Side-chain variants of a minibinder against a bacterial GIY-YIG protein

The target is a bacterial GIY-YIG domain-containing protein.

Target sequence: MERGGCVYIITNYNNTTFYTGVTSDIQSRIYEHINHTHEHAFSKRYKLSKLVYYKFYPSIEEAINEEKRIKGGSRLKKITLIETLNPRWEDLYQKEVKHW

Starting binder: SEKAIISAIILTLMEIVLAAYMAVWSLQDYAMPFRDDAKAKLKEAEEDPNGSEEEIERQKAKIKFYKARIKELKEKREQLETIKDELVVLLEAQ

All structures and binding effects described here are predicted by computation, and none is measured in a laboratory.

The first round makes D36→P in the binder's first helix, where the aspartate rests against the target's S24 and hydrogen-bonds to it. Predicted affinity is far lower, and the variant cannot be placed reliably on the target. Proline cannot make that side-chain bond and probably distorts the helix too. The starting design remains the baseline.

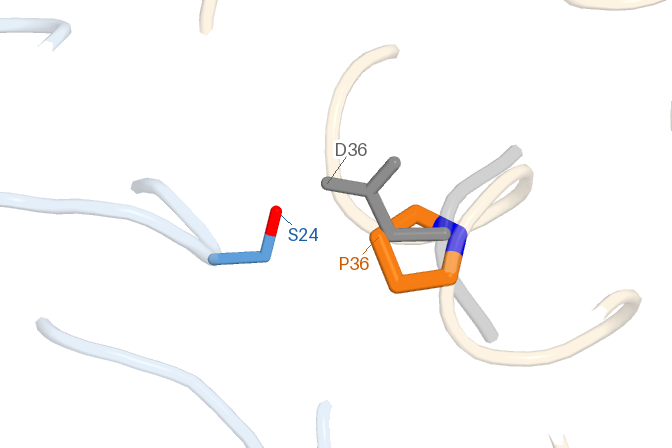
D36→P is overlaid on the earlier pose near target S24, with the old side chain gray, the new one orange and the target residue blue. Only one of the repeated predictions is pictured each time, with dashes for its possible hydrogen bonds; a bond that most other predictions lack is treated as absent in the text.

Next comes L18→E, replacing a first-helix leucine that lies against the target's F42 and Y46. Predicted affinity is about the same, and the leucine stays. Glutamate still reaches Y46, while binder M14 takes over from V17 against target F42, which may compensate.

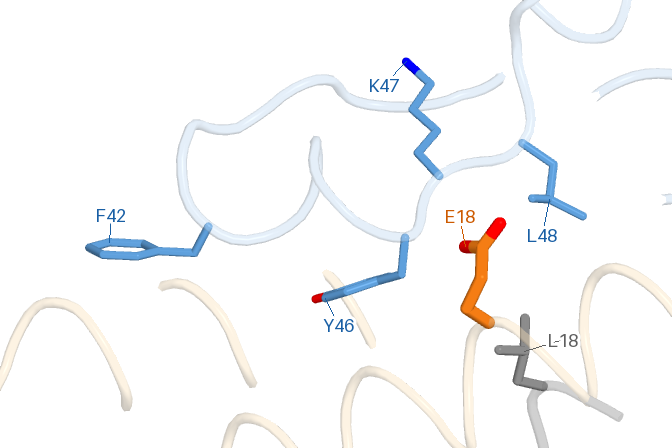
L18→E is shown with target F42, Y46, K47 and L48.

Y30→Q changes a first-helix tyrosine that sits among the target's V22, I64, E67 and K68 and hydrogen-bonds to E67. The result is much lower predicted affinity, with no dependable pose. Glutamine can form hydrogen bonds, but presumably cannot cover the nonpolar surface the ring occupies.

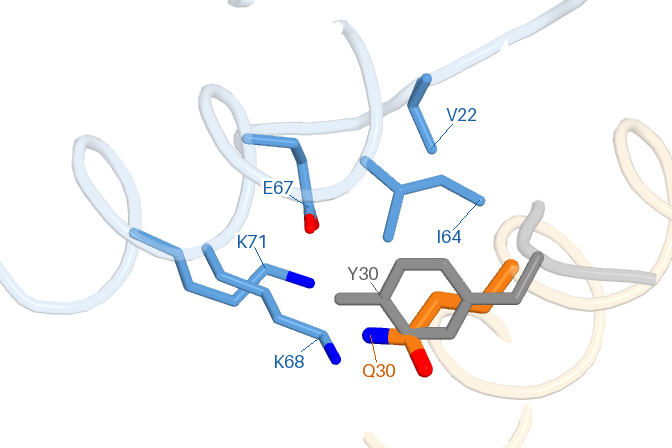
Y30→Q appears among target V22, I64, E67, K68 and K71.

Round four tries W25→Y. This first-helix tryptophan touches the target's Y19, R29, E32, H33 and H36, with a backbone hydrogen bond to R29. Predicted affinity falls far below the baseline, and the binding arrangement becomes uncertain. A single ring is probably too small to replace the indole across this patch.

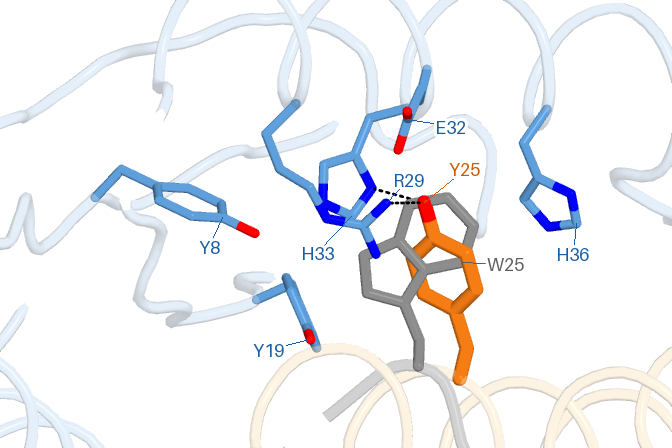
W25→Y is drawn with target Y8, Y19, R29, E32, H33 and H36.

M32→V replaces a first-helix methionine that only grazes the target's S24 and R29. Predicted affinity is lower. Valine makes no lasting contact and the binder shifts, its V17, Y30 and D37 losing target F42, K68 and I60, respectively. A beta-branched residue may suit this helix poorly, though the local contacts explain little.

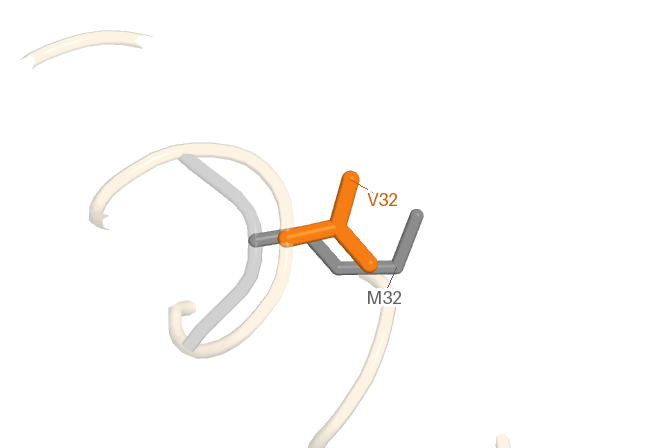
M32→V is shown with the old binder superimposed on the new pose.

In the second helix, K84→G removes a lysine side chain that leans on the target's F42. Predicted affinity is far higher, and this variant becomes the baseline. Glycine itself hardly reaches F42, but binder M14 now meets target R45 and Y46, and binder Y21 hydrogen-bonds to target S43, while binder D37 loses target I60. The likely reading is that the long lysine keeps neighboring residues from settling against the target.

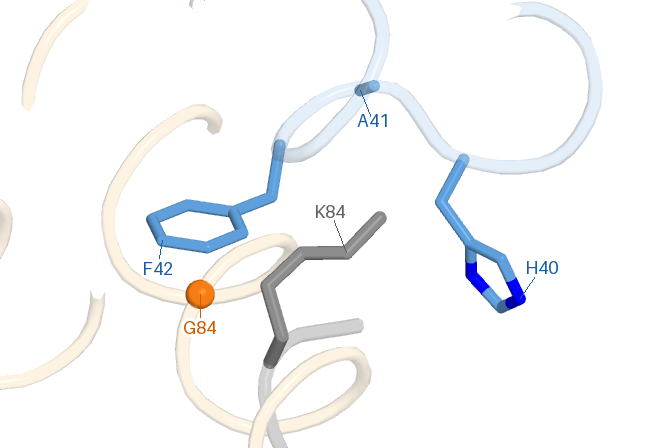
K84→G is shown beside target H40, A41 and F42.

On that background, M32→R replaces the methionine, which now brushes the target's R29 and E32. Predicted affinity comes out far lower. The arginine forms a salt bridge with E32 but also lies near the positive R29, and binder Y21 trades its bond to target S43 for one to target H36. Repulsion and rearrangement plausibly outweigh the new bridge.

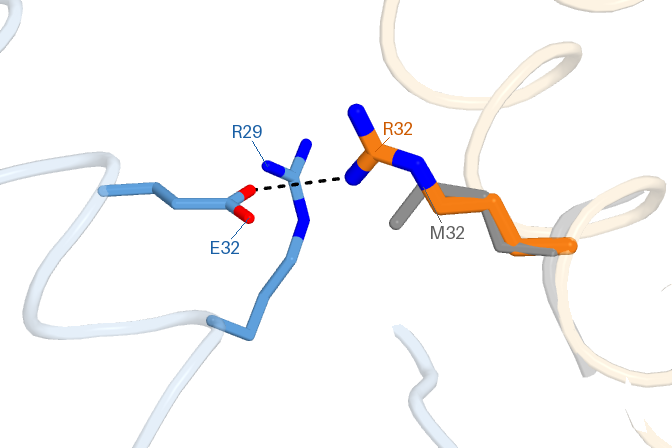
M32→R is drawn with target R29 and E32.

Round eight makes W25→E, where the tryptophan contacts the target's Y19, R29, E32, H33 and H36. This gives lower predicted affinity. Glutamate keeps the packing and backbone hydrogen bond with Y19 and forms a salt bridge to R29, but loses E32 and both histidines. A charge pair apparently cannot substitute for the broad ring surface.

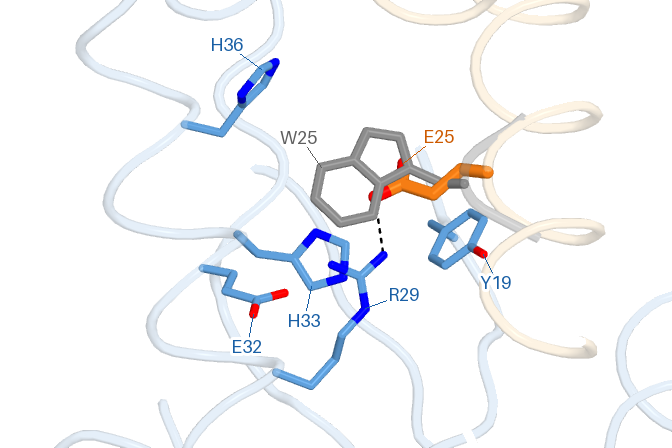
W25→E appears with target Y19, R29, E32, H33 and H36.

E15→M alters a first-helix glutamate that, in this baseline, only skims the target's Y46. Predicted affinity is essentially unchanged, and the mutation is left behind. Methionine touches Y46 just as lightly, so its nonpolar surface probably finds little to bury against.

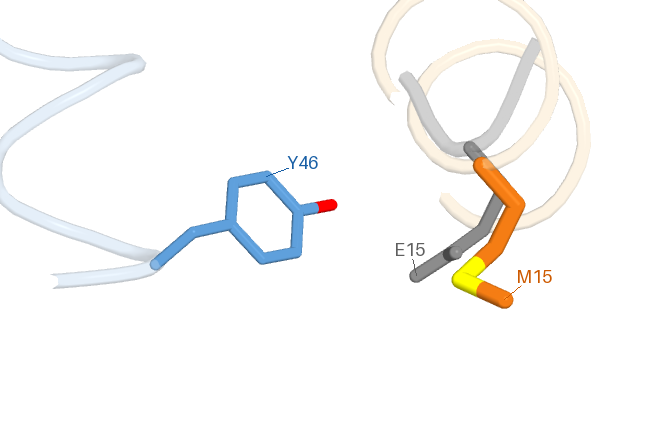
E15→M is shown next to target Y46.

R77→E reverses a charge in the second helix. The arginine forms a salt bridge with the target's E32 and both touches and hydrogen-bonds to H36, while lying near target R29. Predicted affinity is higher, so the mutation joins K84→G in the baseline. Glutamate keeps a bond to H36, and binder Q28 gains one to R29. Binder W25 moves its packing from target R29, E32 and H36 to L48. Relief of repulsion from R29 may outweigh the lost bridge, although binder K74 now approaches that arginine.

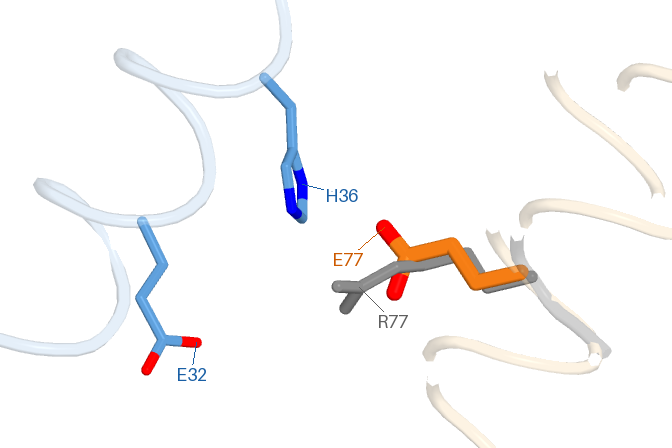
R77→E is drawn with target E32 and H36.

D85→E lengthens a second-helix aspartate that hydrogen-bonds to the target's H40 and to the backbone at A41 and F42. There is little change in predicted affinity, and aspartate is retained. Glutamate holds only A41, but binder E81 picks up the F42 backbone, perhaps making up the difference.

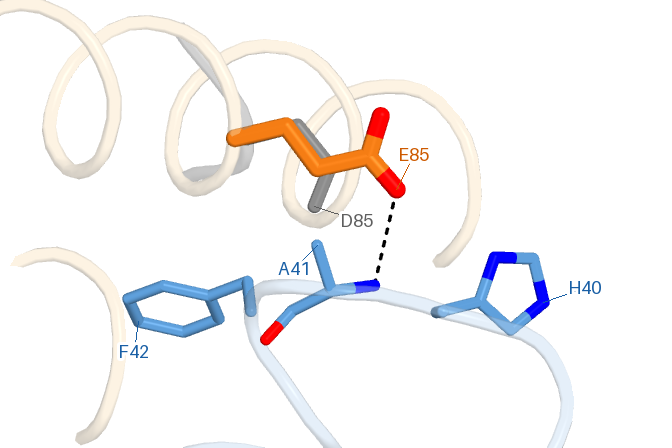
D85→E appears alongside target H40, A41 and F42.

Round twelve tests E81→T, one turn away, where glutamate lies against the target's H40 and hydrogen-bonds to S43. Predicted affinity holds about level, leaving the baseline as it is. Threonine keeps the H40 contact without the S43 bond, suggesting that this bond contributes little.

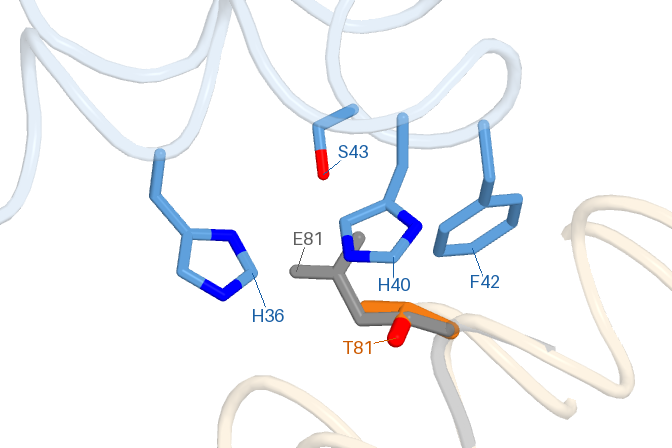
E81→T is shown with target H36, H40, F42 and S43.

W25→Y is now made in a setting where the tryptophan rests on the target's Y19, H33 and L48. Predicted affinity is lower than the baseline's. Tyrosine keeps Y19 and H33 and hydrogen-bonds to target R29, but misses L48. Binder Q28 loses its bond to R29, and binder Y21 loses target F42 and S43. The indole seems to support its neighbors' contacts as well as its own.

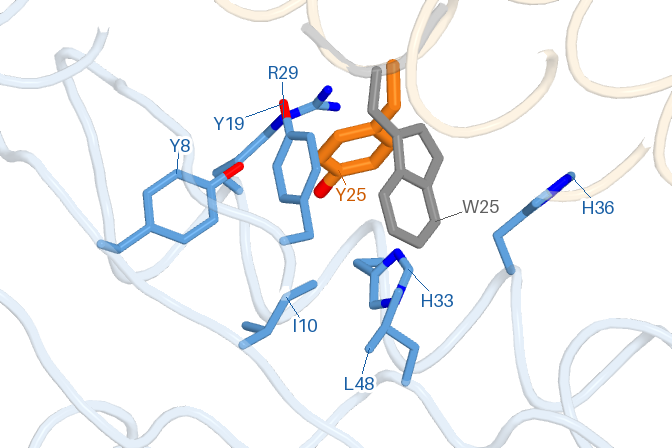
W25→Y is drawn among target Y8, I10, Y19, R29, H33, H36 and L48.

E78→H replaces a second-helix glutamate hydrogen-bonded to the target's H40. Predicted affinity scarcely moves, and the mutation is not kept. Histidine makes only glancing contact with H40, and binder E81 loses its bond to target S43. Both bonds look dispensable, possibly because water can replace them.

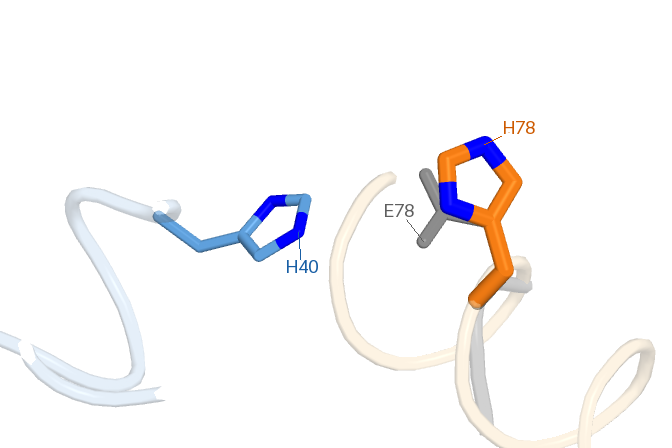
E78→H is shown beside target H40.

K74→N neutralizes a second-helix lysine that pairs with the target's E32 while sitting close to its R29. Predicted affinity is comparable, so lysine stays. Asparagine has no persistent target contact, and losing an attraction together with a repulsion may roughly cancel out.

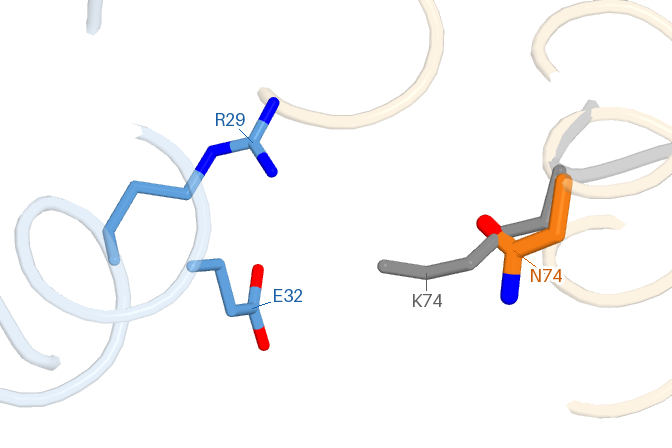
K74→N appears with target R29 and E32.

E81→D shortens the glutamate that contacts the target's H40 and S43. The variant has much the same predicted affinity and is set aside. Aspartate touches and hydrogen-bonds to target H36 and H40, while binder Y21 and E78 lose their bonds to S43 and H40, respectively. This looks like an even exchange of polar contacts.

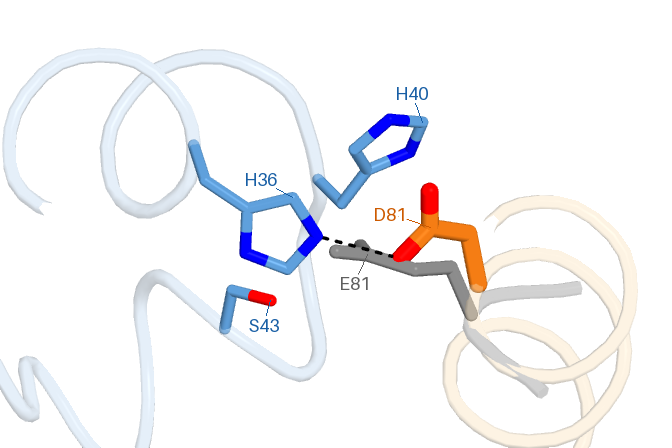
E81→D is drawn with target H36, H40 and S43.

A40→T enlarges a first-helix alanine that touches the target's R3. No clear difference in predicted affinity follows, and alanine remains. Threonine makes no stable contact, which suggests that this interaction near the start of the target chain matters little.

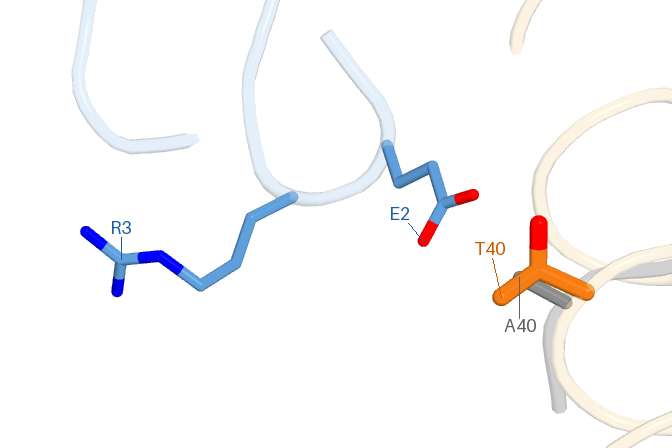
A40→T is shown near target E2 and R3.

Round eighteen makes M22→L, at a first-helix methionine lying against the target's Y19 and L48. Predicted affinity stays similar, and the baseline stands. Leucine reaches both residues, so a nonpolar side chain of about this size seems sufficient.

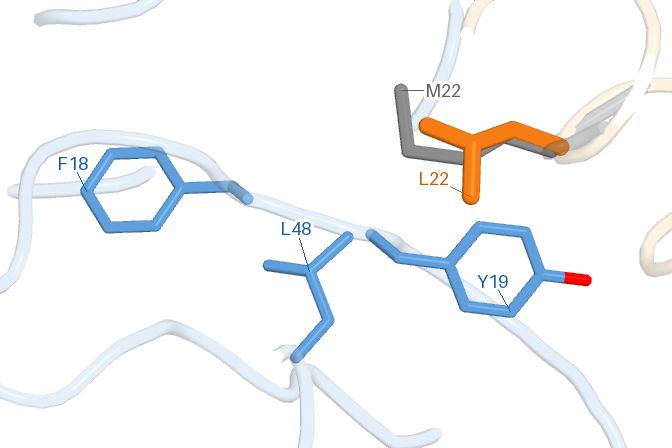
M22→L appears with target F18, Y19 and L48.

Q28→W replaces the first-helix glutamine that hydrogen-bonds to the target's R29. Predicted affinity is lower. Tryptophan lies against R29 without that bond, and binder Y21, D29 and M32 lose packing against target F42, Y8 and R29, respectively. The bulky ring probably crowds a site better served by a slim polar group.

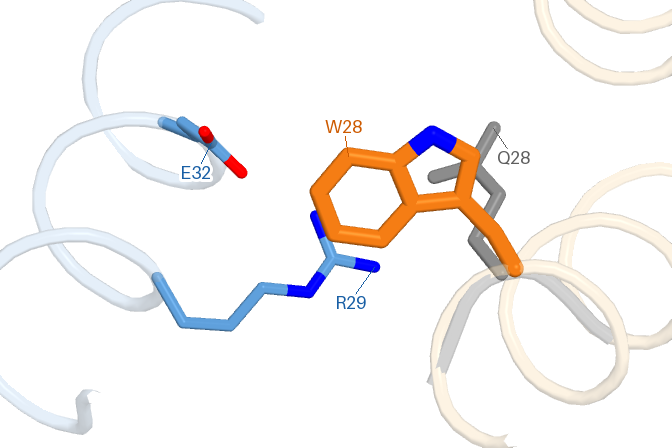
Q28→W is drawn with target R29 and E32.

The best-ranked design of the series carries K84→G + R77→E. Its predicted affinity is far higher than the starting binder's, and its interface is modelled with confidence.

Final binder: SEKAIISAIILTLMEIVLAAYMAVWSLQDYAMPFRDDAKAKLKEAEEDPNGSEEEIERQKAKIKFYKARIKELKEKEEQLETIGDELVVLLEAQ

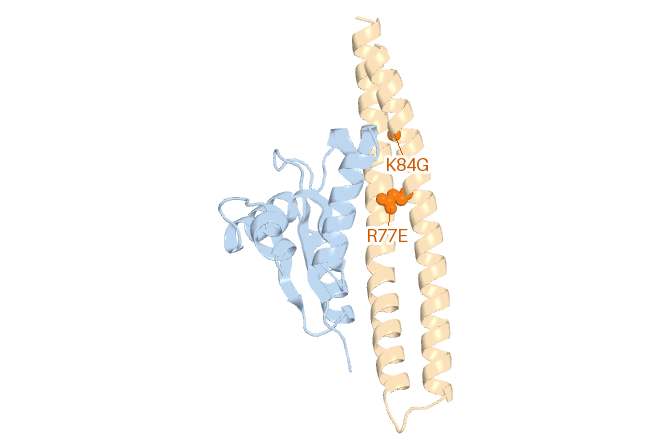
The whole final complex shows the target in pale blue and the binder in pale orange, with orange spheres marking the changes K84→G + R77→E.

The predictions favor a binder whose first helix presents two large aromatics: W25 against the target's Y19, H33 and L48, and Y30 against its V22, I64, E67 and K68. Between them, binder D29 bonds to target Y8, Y19 and R29, though no round tests its importance. Binder M14, V17, L18 and Y21 cover the patch around target F42 and Y46, with glutamate tolerated at 18, and either methionine or leucine serves at 22. Glutamine at 28, methionine at 32 and aspartate at 36 are favored over the alternatives tried.

On the binder's second helix, the predictions prefer glycine to lysine at 84, beside target F42, and glutamate to arginine at 77, beside target H36. Binder positions 74, 78, 81 and 85 accept other polar residues. The changes to avoid, on these predictions, are smaller side chains at 25 or 30, proline at 36, valine at 32, and a bulky ring at 28 or added positive charge beside the target's R29.